# Side-chain replacements in a minibinder against SixA

The target is phosphohistidine phosphatase SixA from Gilvimarinus.

Target sequence: MRLFILRHGQAEPYRRDDESRELVDAGRGEVKAVISRQAHLMGCPAVWGSPYIRAQQTAVIASEILGVPQGVSHTLAQLTPDASPAALIEELYQSGLETLLIVSHQPLVSHLLDTLCGPSEQHGMNTASLACVDCDVMAADMGRLEWLVHP

Starting binder sequence: HLSSAEKRAEIARLDAENAPLSKEIERLLVPFRAARARFASGEASPEERERAERRMAELRPQIVPLYRRLYRNERRQSEYRREIAQQ

Here is the predicted structure of the unmutated complex.
Amino acid sequence: MRLFILRHGQAEPYRRDDESRELVDAGRGEVKAVISRQAHLMGCPAVWGSPYIRAQQTAVIASEILGVPQGVSHTLAQLTPDASPAALIEELYQSGLETLLIVSHQPLVSHLLDTLCGPSEQHGMNTASLACVDCDVMAADMGRLEWLVHP
Amino acid sequence: HLSSAEKRAEIARLDAENAPLSKEIERLLVPFRAARARFASGEASPEERERAERRMAELRPQIVPLYRRLYRNERRQSEYRREIAQQ
Repeated sequence: MRLFILRHGQAEPYRRDDESRELVDAGRGEVKAVISRQAHLMGCPAVWGSPYIRAQQTAVIASEILGVPQGVSHTLAQLTPDASPAALIEELYQSGLETLLIVSHQPLVSHLLDTLCGPSEQHGMNTASLACVDCDVMAADMGRLEWLVHP
Repeated sequence: HLSSAEKRAEIARLDAENAPLSKEIERLLVPFRAARARFASGEASPEERERAERRMAELRPQIVPLYRRLYRNERRQSEYRREIAQQ
């Protein structure tokens, strides 16, 4: 599997109803820029997102630029900020997909990079950061980080 | 065509097949993780990094097929469990 990992774009400041925080204009622009810049390396992956509004908005922007006919095809609780990397890896391996874009949050996205590729101080992800991991099999330690780009 | 009892027996047989696969994966992951840590080390020489990279390249083709077989077996077990639950 080739896995693309996107941290949602910049959103409104923290508030008590965190799940409903929306992207700000700057965040939308950064997502457009990073996806457009990398689109030639991404093809037309399936797109999965966290149920959080800012992740869904980010996933819609990405799917539109990449020309994904089905848009965001899955919404997973396993993509929420505090979800387990192990539980997410199980969902990814069961999917049987060859290429997949997931839209998620910190700390999960950095923990997933560490789990798949081994720990590294270079696995920090900003909002709208985008990673490509190439996995011969979707399992811990079996990923190679091909690139990680920041807006 | 299999009864629930036969499906449970198949699940158990696949557990017995998976146990040695898991053990071999863990055995191979020890030197693999060590090689990856050496490759990433700021203290490793160019020669040590090259040796570590070759070691990972040797181990990865031995690990990946074991994971693929393990996961194929687990997918079959999940199918049987779902079928049993529907009866």

All structures and binding effects described here are predicted by computation rather than measured in the laboratory.

## Round 1: Y67H and Y71F

If Y67H and Y71F are applied together to the starting binder, predicted binding stays flat. Both sit in helix 2, and the new rings keep the old partners: H67 lies against target V137, A139 and M142, and F71 against target Y93, V137 and A139. The starting design remains the parent sequence, the best so far.

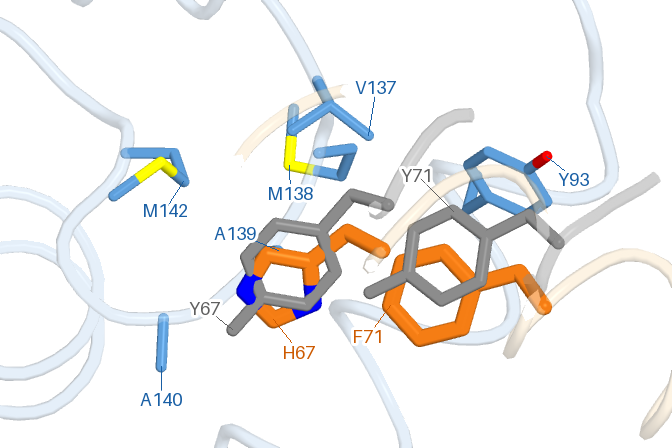
Y67H and Y71F (old side chains gray, new ones orange) beside target Y93, V137, A139 and M142 (blue). The close-ups each come from a single predicted structure, whose polar contacts are dashed; the text follows the consensus of the predictions, so the two can differ.

## Round 2: R36E

Against the parent sequence, the R36E variant is predicted to bind far worse. In helix 1, R36 rests against target C117 and G118 and holds target D141 through a salt bridge and a backbone hydrogen bond. The variant cannot be placed reliably, plausibly because glutamate removes these bonds and repels D141. It is dropped.

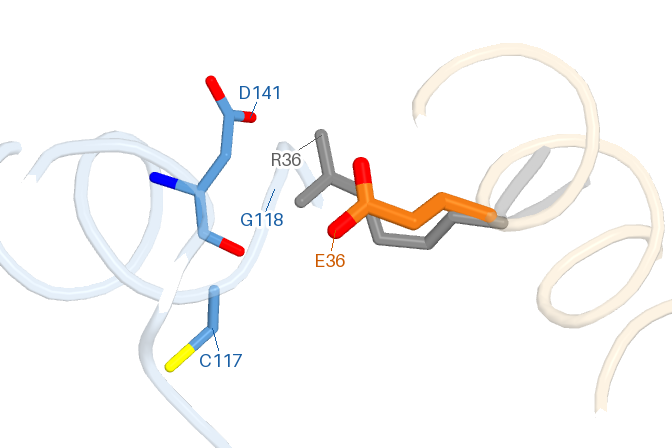
R36E laid onto the earlier design's pose, with target C117, G118 and D141.

## Round 3: L29F

The predicted effect of L29F is much weaker binding. Binder L29, in helix 1, only grazes target D141 and M142, and the variant has no dependable bound arrangement. The larger ring may crowd this loop, although the contacts do not establish a cause. L29 stays.

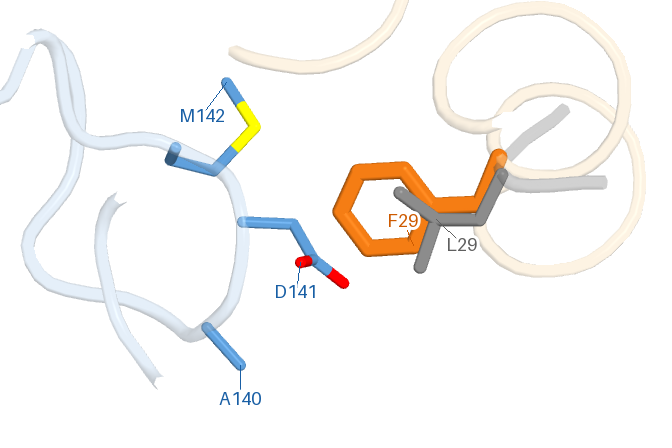
L29F with target A140, D141 and M142.

## Round 4: Y71F

With Y71F alone, predicted binding improves. Both rings contact target Y93, V137 and A139, so the contacts do not explain the gain, though this largely nonpolar patch may prefer a ring without a hydroxyl. The result suggests that Y67H offsets the benefit in round 1. Y71F enters the parent sequence.

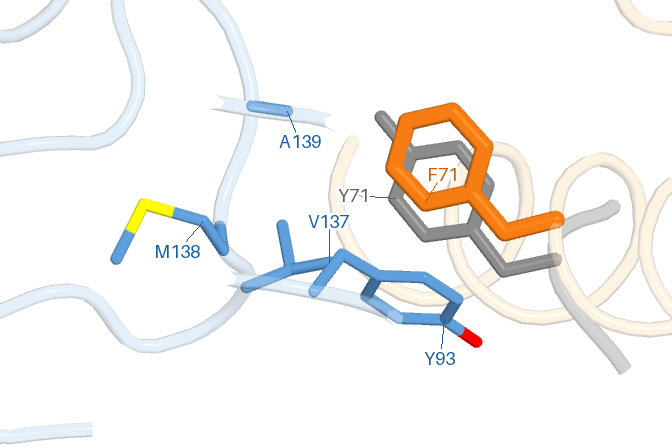
Y71F with target Y93, V137, M138 and A139.

## Round 5: F32I and Y67K

Checked in silico, F32I with Y67K looks neutral. In helix 1, I32 loses the contact F32 makes with target M142, while K67 still lies along target V137, A139 and M142, presumably using its hydrocarbon stem. Binder R36 loses some packing, but new contacts, including binder A40 with target P119, may compensate. Neither replacement is kept.

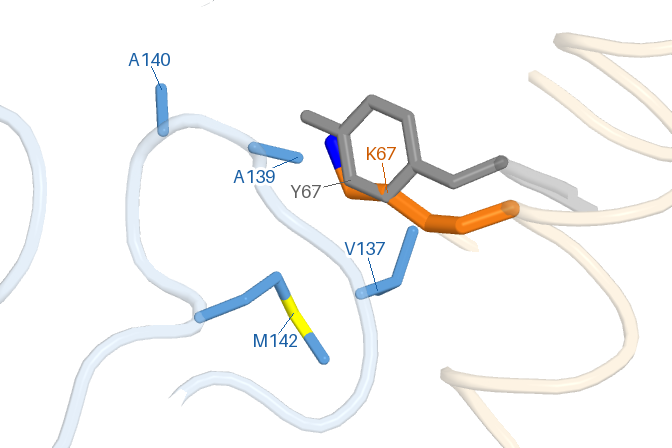
Y67K with target V137, A139, A140 and M142.

## Round 6: R68Y

If R68Y is applied, predicted binding goes down. This helix 2 position keeps its hydrogen bond to the backbone of target D136 and adds packing against target V137, so its contacts do not account for the decline. Losing a positive charge near acidic D136 is one possible cause. R68 stays.

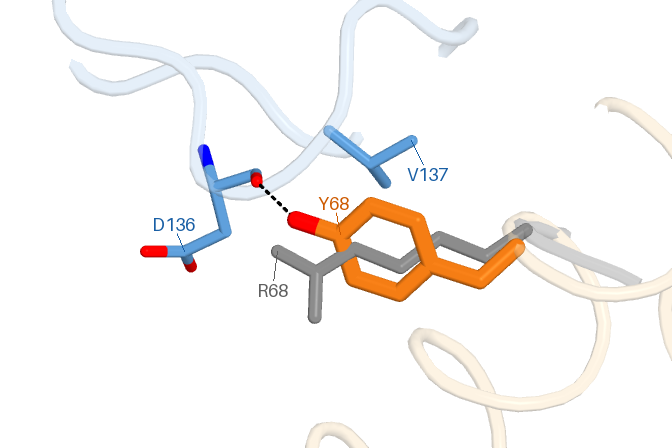
R68Y with target D136 and V137.

## Round 7: F71V

Compared with the parent sequence, the F71V variant is predicted to bind far worse. F71 spans target Y93, V137 and A139, whereas valine reaches only Y93, and binder V64 also loses target V137. The short, branched side chain probably leaves the patch underfilled. F71 is retained.

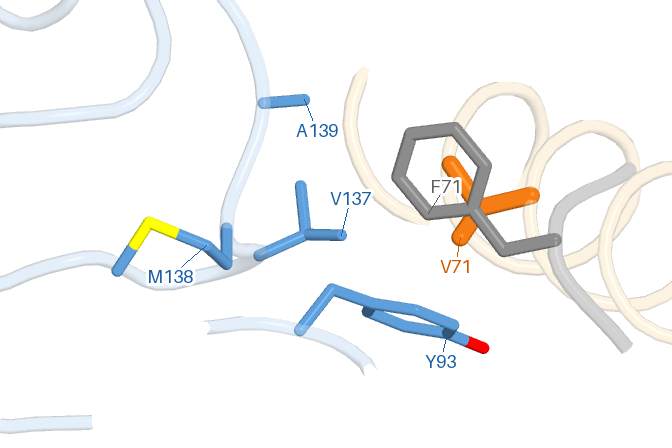
F71V with target Y93, V137, M138 and A139.

## Round 8: F71M

The expected effect of F71M is that binding gets neither stronger nor weaker. Methionine keeps target Y93 and A139 and exchanges target V137 for M138. Set beside valine, this suggests that nonpolar reach matters more here than aromaticity. The parent sequence is unchanged.

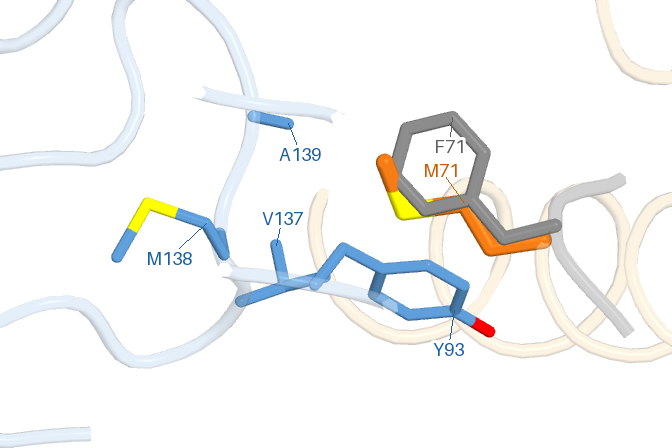
F71M with target Y93, V137, M138 and A139.

## Round 9: R60K and E74R

With R60K and E74R in helix 2, predicted binding improves. R60 hydrogen-bonds to the backbone of target M142 and presses against the like-charged target R144. K60 remains near R144 but packs against target D136 and M142 and forms a salt bridge with D136. E74 has no consistent partner in the parent sequence, whereas R74 lightly touches target E90.

Elsewhere, binder Y67 gains a hydrogen bond to the backbone of target A140, and binder R75 meets target Q94. Better charge pairing may explain the gain, but neither replacement can be credited alone. Both are carried forward.

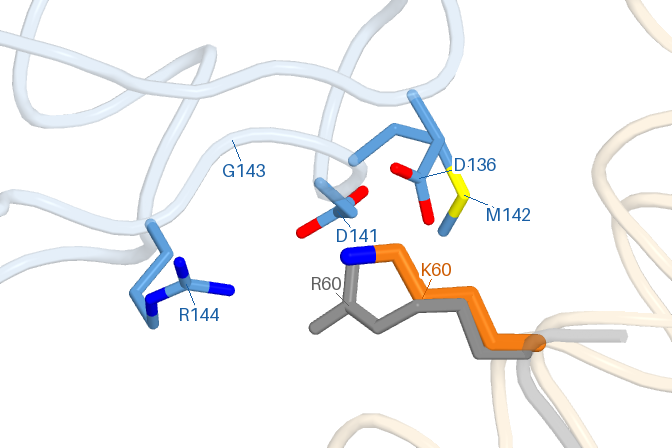
R60K with target D136, M142 and R144.

## Round 10: F32K

Checked in silico, F32K looks like a large downgrade. Lysine trades the ring's packing against target M142 for a hydrogen bond to the backbone of target D141. That bond probably cannot repay the cost of placing a charge beside the nonpolar methionine. F32 stays.

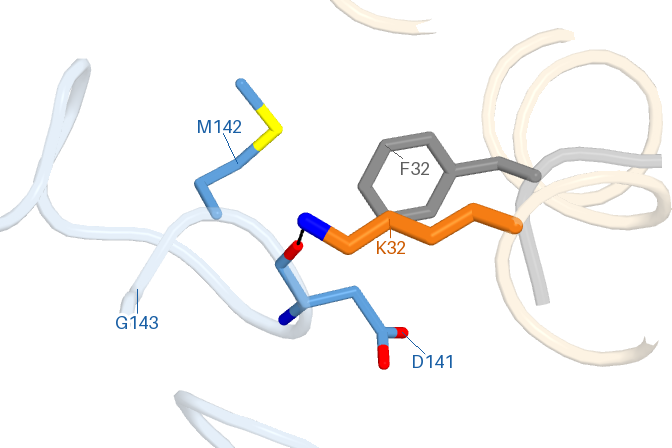
F32K with target D141, M142 and G143.

## Round 11: F32K and R75S

If F32K and R75S are applied together, predicted binding falls sharply. In the parent sequence, F32 contacts target M142 and R75, in helix 2, contacts target Q94. The variant's placement is too uncertain to assign contacts. F32K alone gives a large loss, so the effect of R75S is unresolved. Both are dropped.

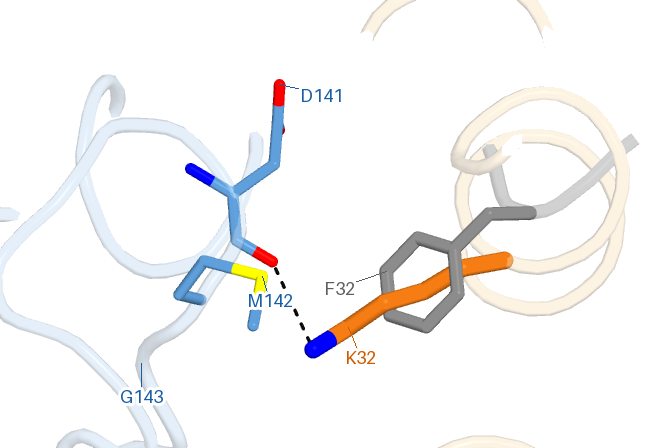
F32K, one of the paired replacements, with target D141, M142 and G143.

## Round 12: R36L and R75H

Against the parent sequence, the variant with R36L and R75H is predicted to bind far worse. R36 hydrogen-bonds to the backbones of target C117 and D141 and pairs with the D141 charge, while R75 lies against target Q94. No reliable complex emerges. A leucine side chain cannot make those polar bonds, but this round does not separate the two replacements. Neither is kept.

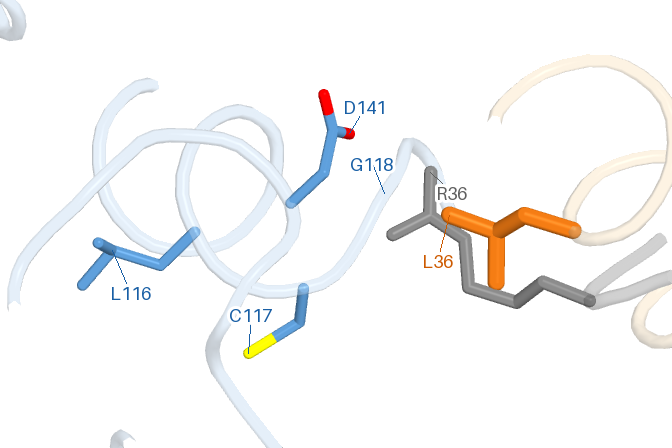
R36L with target L116, C117, G118 and D141.

## Round 13: R36D

The predicted effect of R36D is much weaker binding. Aspartate removes the group that bonds to target C117 and D141, and the bound position becomes uncertain. As with glutamate, an acid appears poorly suited to a site lined by backbone carbonyls and a carboxylate. R36 stays.

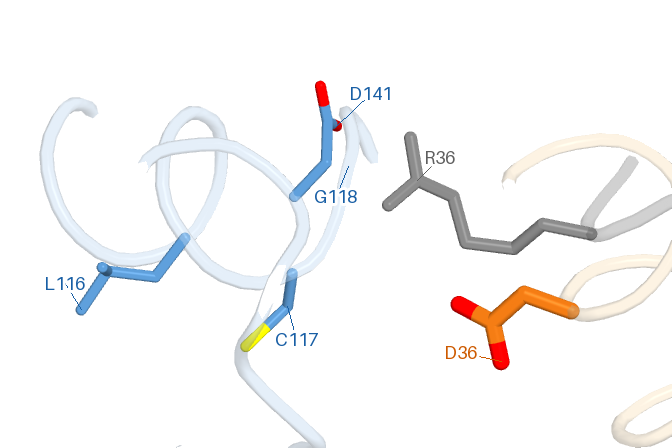
R36D with target L116, C117, G118 and D141.

## Round 14: R72D

With R72D in helix 2, predicted binding improves. Arginine only brushes target Y93, whereas aspartate forms a hydrogen bond with it, a natural pairing for a carboxylate and a tyrosine. Target E90 also gains packing from binder F71 and a salt bridge from binder R74, so some benefit may come through these neighbours. R72D joins the parent sequence.

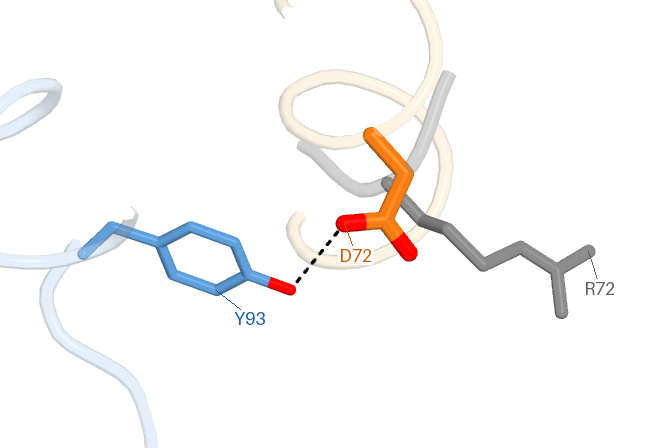
R72D with target Y93.

## Round 15: Y67L

Checked in silico, Y67L appears strongly unfavorable. Leucine keeps target V137 and M142 but loses target A139 and the hydrogen bond to the A140 backbone. Binder F71 and R74 also lose target E90. Histidine and lysine both reach A139 in their neutral paired variants, so coverage of this loop may matter more than hydrophobicity alone. Y67 stays.

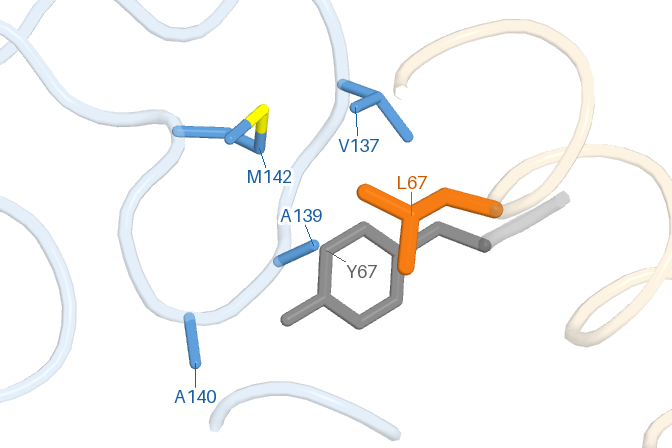
Y67L with target V137, A139, A140 and M142.

## Round 16: R36L

If R36L is applied alone, predicted binding drops steeply. Leucine cannot reproduce the arginine's hydrogen bond to target C117 or salt bridge with target D141, and the variant has no trustworthy placement. Losing arginine therefore seems costly even without charge reversal. The replacement is discarded.

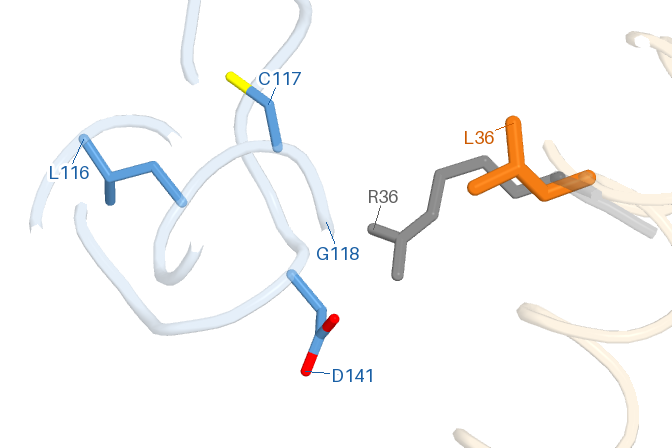
R36L laid onto the earlier design's pose, with target L116, C117, G118 and D141.

## Round 17: F32Y

Compared with the parent sequence, the F32Y variant has roughly equivalent predicted binding. F32 now contacts target D141 and M142, and tyrosine keeps M142. The retained ring probably does similar work, with no evident benefit from the hydroxyl. F32 is kept.

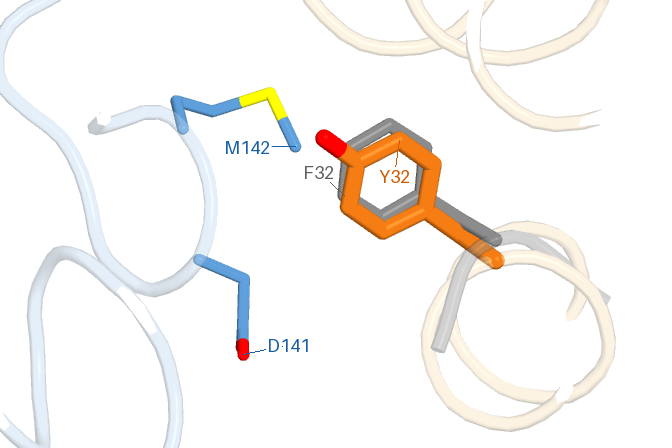
F32Y with target D141 and M142.

## Round 18: F32I

The expected effect of F32I alone is little change in binding. Isoleucine makes no persistent target contact, and binder R36 loses its salt bridge with target D141. However, binder M56 now meets target M142 and binder A40 meets target P119, which may compensate for the missing ring. The parent sequence is unchanged.

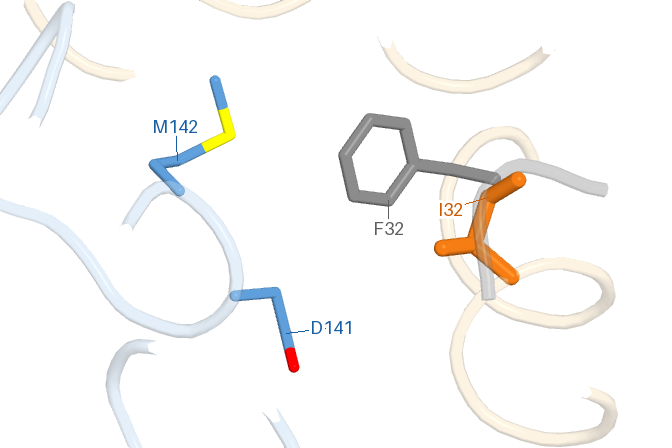
F32I with target D141 and M142.

## Round 19: F32D and D72T

With F32D and D72T, predicted binding worsens greatly. D32 gives up packing against target D141 and M142 and brings a like charge near D141. T72 loses the hydrogen bond to target Y93 and scarcely reaches it. Either replacement could contribute, and neither is kept.

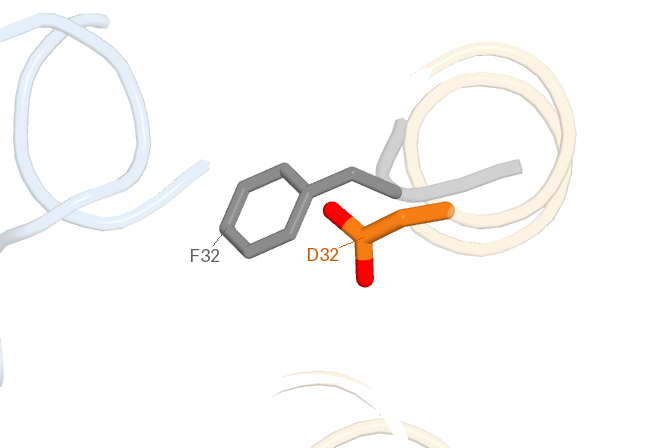
F32D, with the old binder laid onto the new pose and no target residue close enough to draw.

## The resulting design

The best design is the round 14 variant, carrying R60K, Y71F, R72D and E74R. It is predicted to bind far better than the starting design, and its interface is modelled with confidence.

Final binder sequence: HLSSAEKRAEIARLDAENAPLSKEIERLLVPFRAARARFASGEASPEERERAERRMAELKPQIVPLYRRLFDNRRRQSEYRREIAQQ

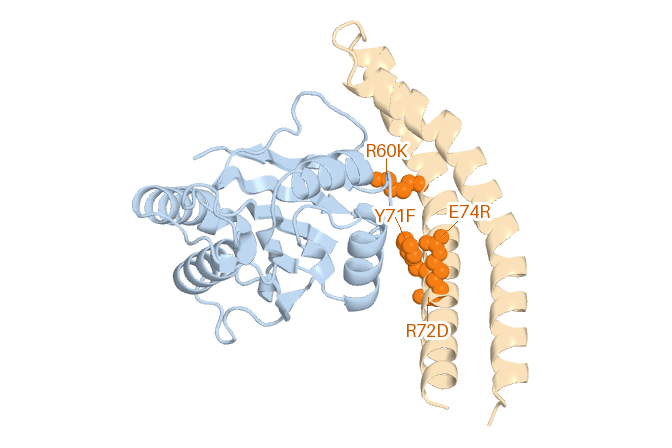
The final complex, with the target pale blue, the binder pale orange and side chains that differ from the start as orange spheres.

## What the predictions favor

On binder helix 1, the predictions favor arginine at 36, facing target C117 and D141; acids and leucine there are strongly disfavored. Binder R33 also pairs with D141 but is not varied. Position 32, beside target M142, suits an uncharged, largely nonpolar side chain such as phenylalanine, tyrosine or isoleucine. Charge at 32 and phenylalanine at 29 are best avoided.

On helix 2, positions 67 and 71 cover the nonpolar surface formed by target Y93, V137, A139 and M142, and both appear to need enough reach to meet A139. Tyrosine suits 67, and phenylalanine or methionine suits 71, while leucine at 67 and valine at 71 bring large predicted losses.

Around this core, the predictions favor polar partners: aspartate at 72 for target Y93, arginine over tyrosine at 68 near target D136, and, tested only together, lysine at 60 and arginine at 74 opposite target D136 and E90.